# Editing a nanobody against a lipoyl-binding domain-containing protein

The target is a lipoyl-binding domain-containing protein from the PVC group.

Target sequence: MKLKMKMPDLSANEAEIEVVRWLIEPGQAVKRGQPLVEVQTDKAVVEVEALATGVLVEHCVAPGAVVTVGQAIAVLEIAELP

Starting nanobody, numbered sequentially along the chain: QVQLVESGGGLVQAGGSLRLSCAASGSIFSRNIMGWYRQAPGKQRELVAAISSSGSTAYADSVKGRFTISRDNAKNTVYLQMNSLKPGDTAVYYCNLFTIRGADEYDYWGQGTQVTVSS

Every structure here is a model, and every verdict on binding is a prediction drawn from scoring that model's interface, not a measurement.

## 1. What does T57R+A58S do to the starting binder?

T57R+A58S is predicted to weaken binding greatly. In the parent, the best design so far, CDR2 residue T57 makes a backbone hydrogen bond with target K6, and A58 rests on target L3 and M5. The variant cannot be placed reliably on the target, so its contacts are unknown.

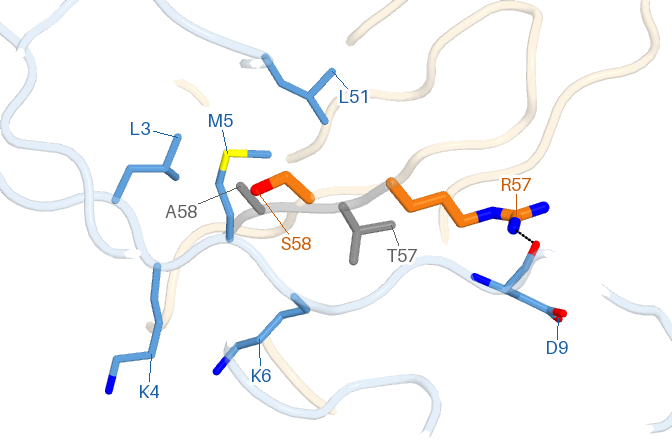
T57R+A58S near target L3, M5 and K6, with old side chains in gray, new ones in orange and target residues in blue. Here and below, any dashes link polar atoms that lie close in one sampled model; the text follows the consensus of the predictions, so the two can differ.

## 2. How does A58S+Y59F fare?

A58S+Y59F is inferior by the score. The edits add a hydroxyl beside target L3 and M5 and remove one from binder Y59, which only grazes target L3, K4 and K6. No dependable pose emerges. Suspicion falls on A58S, shared with round 1, though neither round isolates it.

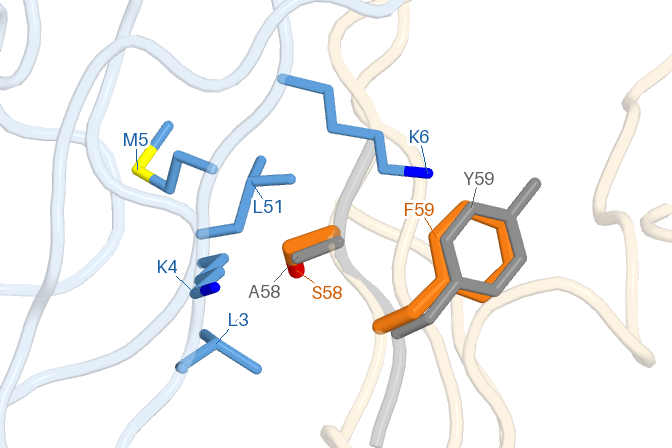
A58S+Y59F beside target L3, K4, M5 and K6.

## 3. What happens with T57Q?

T57Q is computed to be favorable and becomes the parent. The backbone bond to target K6 stays. Elsewhere, binder R45 and D61 gain backbone bonds to target L81 and K2, and binder S56 meets target L51. S56 loses its hydrogen bond to target K6, and binder E105 its salt bridge to target K31. The benefit may come from the whole interface settling differently.

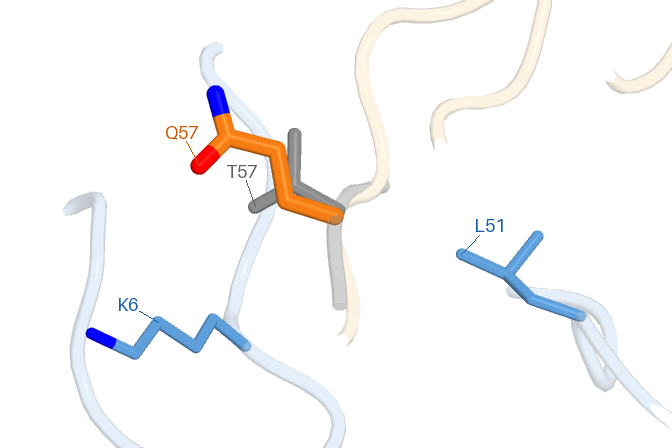
T57Q with target K6 and L51.

## 4. What is the effect of Y59L+D107W?

By the score, Y59L+D107W is far inferior. Binder L59 keeps the backbone bond to target K4 but lacks the tyrosine's packing against target K6. In CDR3, W107 touches target R32 and P82 but cannot replace the aspartate's salt bridge to R32. Binder R45 also loses its hold on target L81. Any of these losses could contribute.

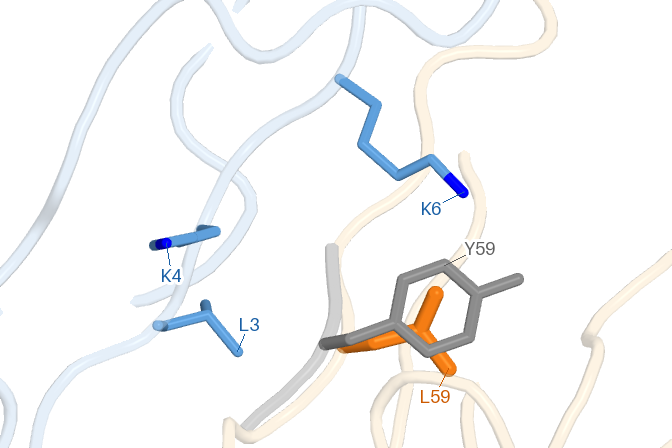
Y59L with target L3, K4 and K6.

## 5. How does A50W compare with the parent?

A50W is computed to be strongly unfavorable. The binder's small alanine sits against target L51, and with tryptophan there the model finds no convincing binding arrangement. The large ring probably has too little room.

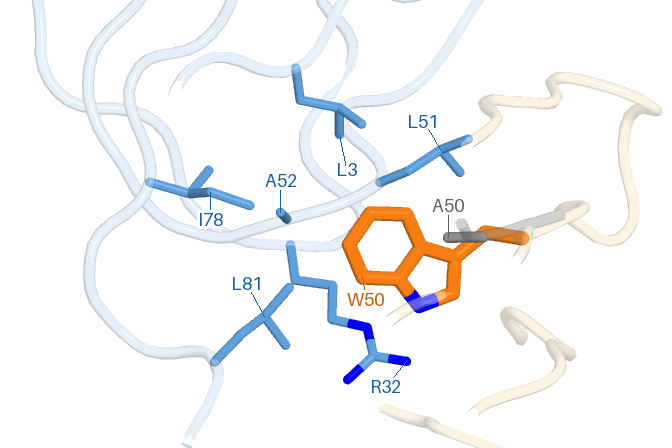
The binder's A50W among target L3, L51, I78 and L81.

## 6. What follows from S52W+S56D?

S52W+S56D is predicted to weaken binding sharply. In the parent, S52 skims target E49 and L51, while S56 lies against target P8 and L51. The variant docks differently: its W52 contacts target L3, L51 and L81, and its D56 hydrogen-bonds to the backbone of target K6. These new contacts may come at the price of a better overall fit.

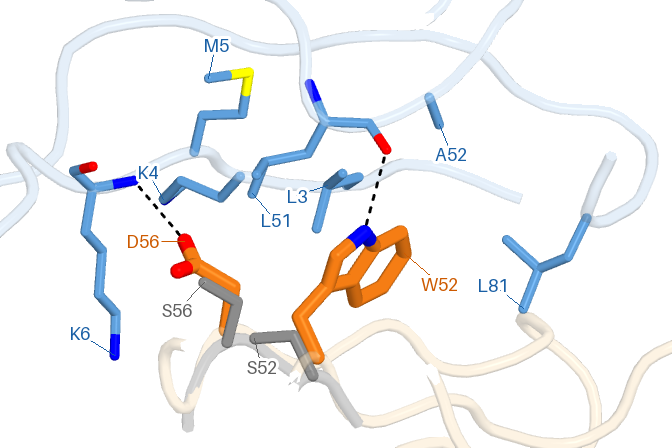
S52W+S56D near target L3, K6, L51 and L81, with the old binder laid onto the new pose.

## 7. What does I33V change?

I33V is far inferior by the score. The binder's CDR1 isoleucine spans target R32 and L51, whereas valine, one carbon smaller, reaches only L51. Touching both residues appears to matter.

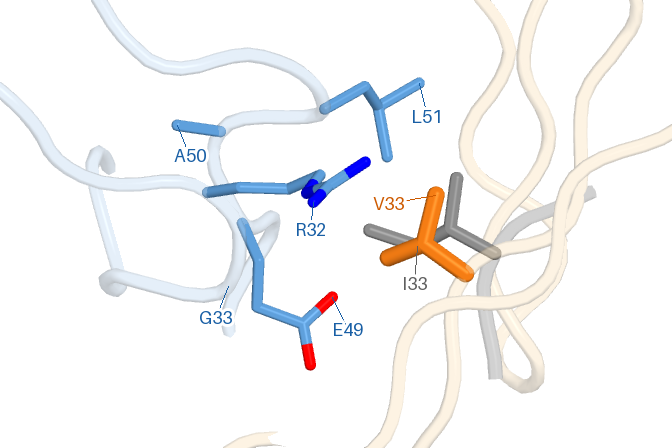
I33V with target R32, G33 and L51.

## 8. How does the interface respond to F98L?

F98L is computed to be unfavorable. Leucine still touches target R32, but binder A50 and A58 lose contact with target L51, and A58 with target M5 too. A restored salt bridge from binder E105 to target K31 does not compensate. A flat aromatic ring may suit the arginine's planar end better than a branched chain does.

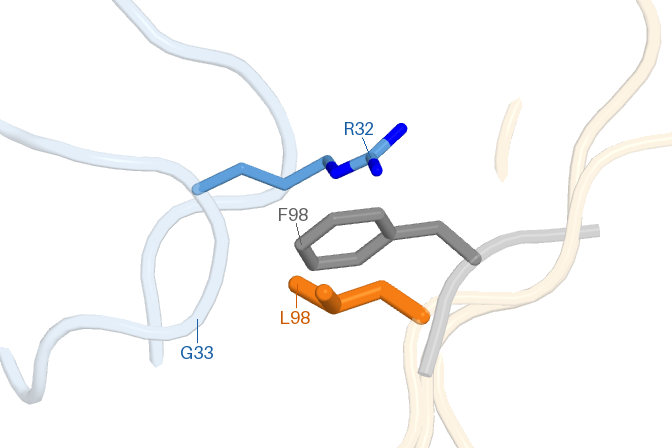
F98L with target R32 and G33.

## 9. What comes of F29S+F98W?

F29S+F98W is predicted to strengthen binding, and both edits join the parent. Binder W98 covers target G33 as well as R32, and binder Q44 gains contact with target P82. Binder position 29 has no consistent contact before or after. The broader ring is thus the likelier cause, although the edits are not tested separately.

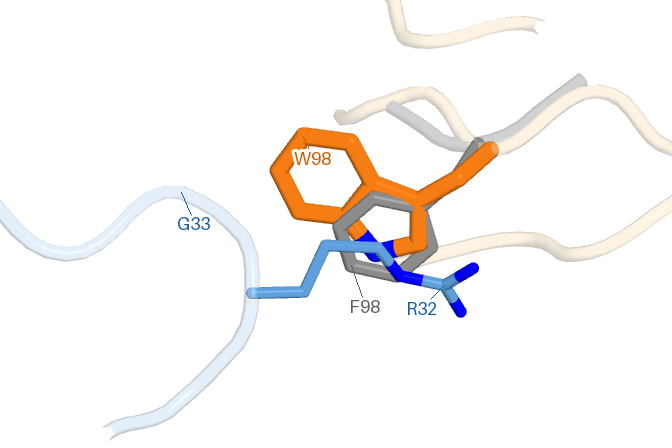
F98W with target R32 and G33.

## 10. Where does A58V+W98F stand?

A58V+W98F is computed to be highly unfavorable and yields no trustworthy pose. Valine may crowd the spot where binder A58 meets target L3, M5 and L51. The return to phenylalanine also removes the larger ring that reaches target G33.

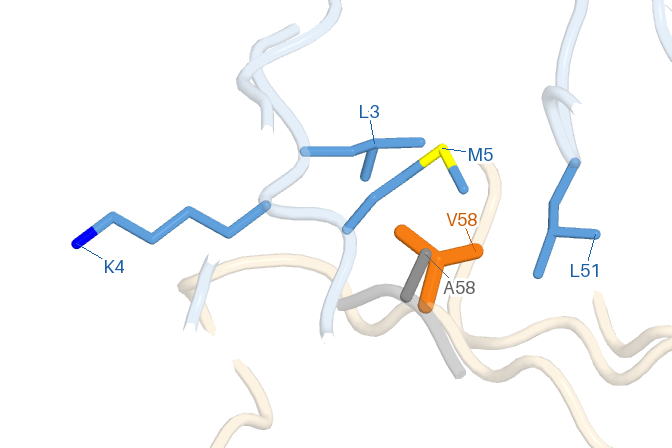
A58V among target L3, M5 and L51.

## 11. What does I33L+W98D do?

I33L+W98D is predicted to weaken binding substantially. Binder I33 and W98 both lean on target R32 in the parent. One edit changes the branching and the other swaps a broad ring for a small acid, plausibly disturbing that packing, but the variant's placement is too uncertain to tell.

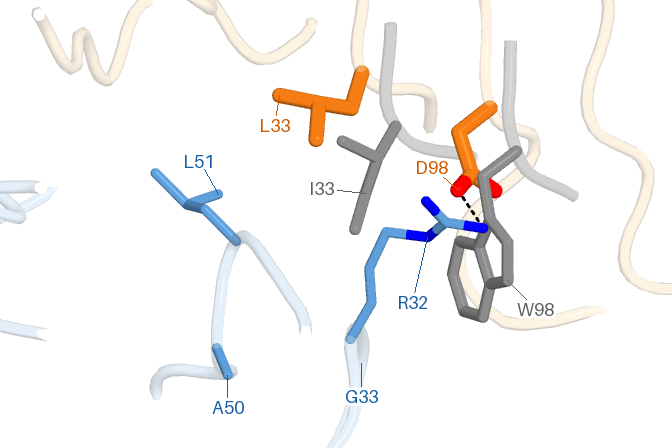
I33L+W98D near target R32, G33 and L51.

## 12. How does W98E+D107E turn out?

W98E+D107E is far inferior by the score. Both binder glutamates form salt bridges with target R32, and E98 also packs against it. Target G33 now meets binder I100 in place of residue 98. An extra charge pair seems a poor substitute for the aromatic surface, though the longer acid at 107 may share the blame.

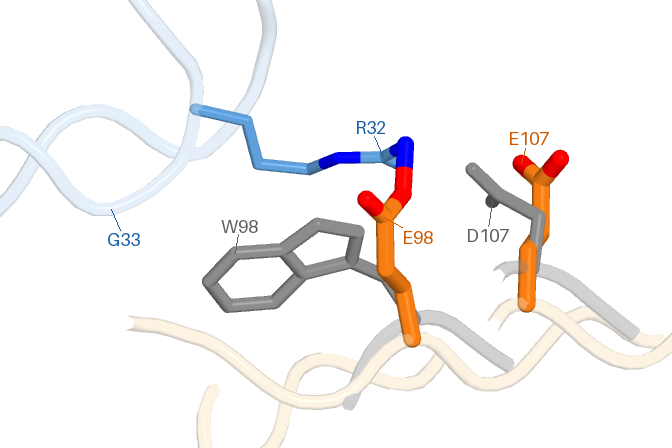
W98E+D107E with target R32 and G33.

## 13. What happens with I33L+D107M?

I33L+D107M is computed to be very unfavorable, with no well-defined complex to inspect. Neutral methionine cannot make binder D107's salt bridge to target R32, and leucine may fit less well than isoleucine between target R32 and L51.

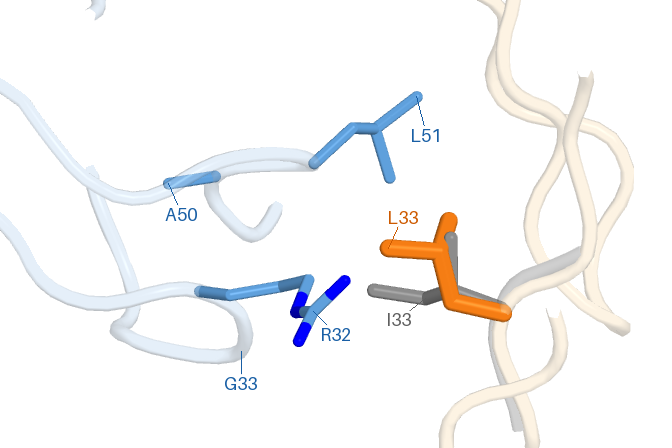
I33L near target R32 and L51, with the variant laid onto the parent's pose.

## 14. What is the effect of A50L?

A50L is predicted to weaken binding. Leucine keeps the contact with target L51, and binder S56 regains its hydrogen bond to target K6, but binder Q44 parts from target L81 and P82. Together with A50W, this suggests that bulk here disturbs how the binder sits.

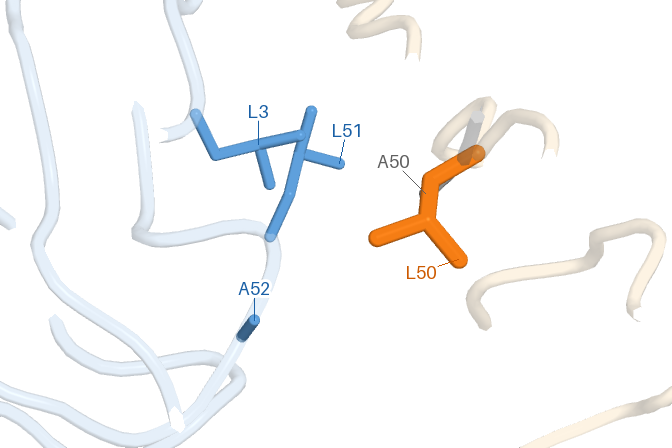
The binder's A50L with target L3, L51 and A52.

## 15. How does I33N+A58V fare?

By the score, I33N+A58V is greatly inferior. Polar asparagine replaces the binder side chain that spans target R32 and L51, while valine adds bulk beside target L3 and M5. Either could spoil the packing, and no reliable pose is available to distinguish them.

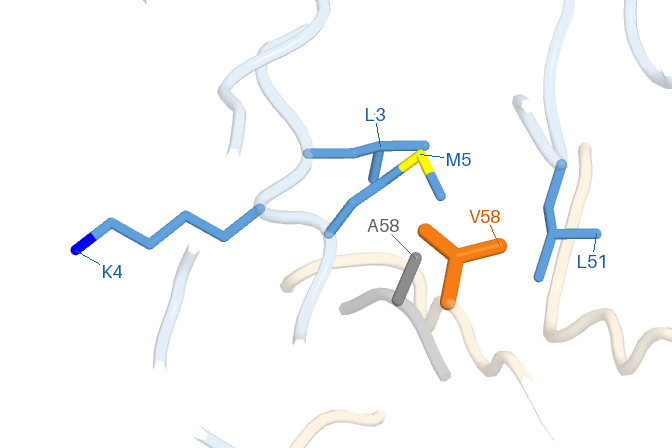
A58V beside target L3, K4, M5 and L51.

## 16. What does S56T+T99E change?

S56T+T99E is superior by the score and becomes the parent. Binder T56 keeps serine's contacts with target P8 and L51 and adds V48. Binder R31 loses a salt bridge to target E49, and binder Q44 a contact with target L81. Neither residue at binder position 99 steadily touches the target, so threonine's extra methyl is a plausible but unproven source of the gain.

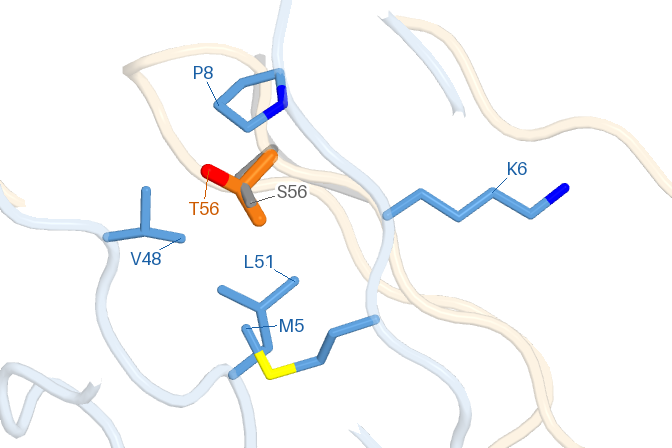
S56T with target P8, V48 and L51.

## 17. What does A58S do alone?

A58S is computed to be strongly unfavorable. Serine touches the same target L3, M5 and L51, while binder R31 gains a salt bridge to target E49 and binder N96 a hydrogen bond to target R32. The contacts do not explain the drop. One possibility is the cost of burying a hydroxyl among nonpolar side chains.

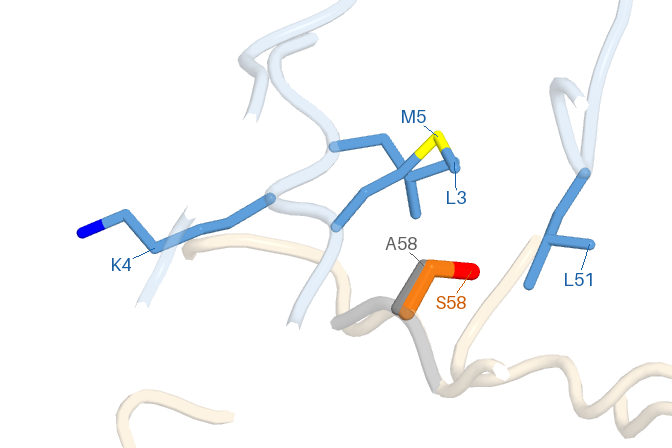
A58S among target L3, M5 and L51.

## 18. How does R31K+S52F compare with the parent?

R31K+S52F is predicted to weaken binding greatly. Binder R31 hydrogen-bonds to the backbone of target G33, which lysine merely brushes. Binder F52 presses on target E49 and L51, where serine hardly makes contact. The lost bond, crowding by the ring, or both may be responsible.

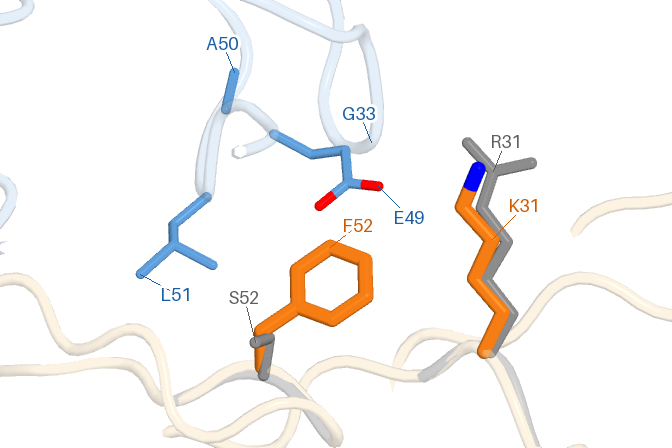
R31K+S52F near target G33, E49 and L51.

## What does this target want from a binder?

The best design is the parent from round 16, carrying F29S+S56T+T57Q+F98W+T99E. It is far superior to the start by the score, and its interface is modeled with confidence.

Final sequence: QVQLVESGGGLVQAGGSLRLSCAASGSISSRNIMGWYRQAPGKQRELVAAISSSGTQAYADSVKGRFTISRDNAKNTVYLQMNSLKPGDTAVYYCNLWEIRGADEYDYWGQGTQVTVSS

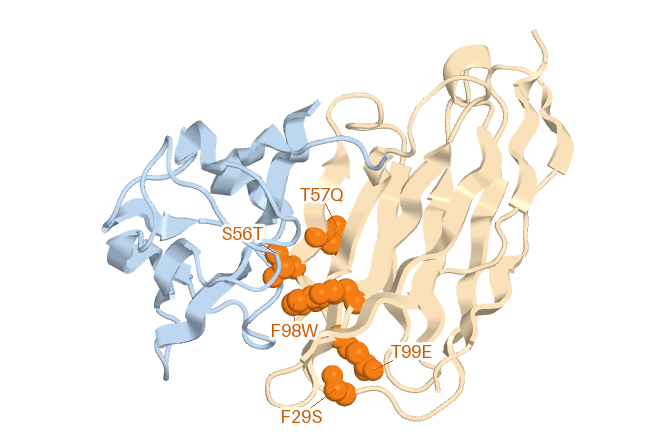
The final complex, with the target in pale blue, the binder in pale orange and side chains that differ from the start as orange spheres.

Around target R32, the predictions favor packing combined with a salt bridge. On the binder, that means isoleucine at 33 to span target R32 and L51, an aromatic residue at 98 (tryptophan in the best design), and aspartate at 107.

Against the nonpolar patch of target L3, M5 and L51, they favor small, nonpolar alanines at binder positions 50 and 58, with threonine at 56 reaching target P8 and V48. Binder Q57, Y59 and D61 make backbone hydrogen bonds with target K6, K4 and K2, and framework residues Y37, R45 and W109 gather around target L81.

The predictions argue against bulk at binder position 50, a hydroxyl at 58 and a shorter side chain at 33. On the weaker evidence of paired edits, they also discourage large rings at 52, valine at 58, acids at 98 and replacing D107. Added contacts alone are a poor guide, since several variants gain a salt bridge and are still predicted to bind more weakly.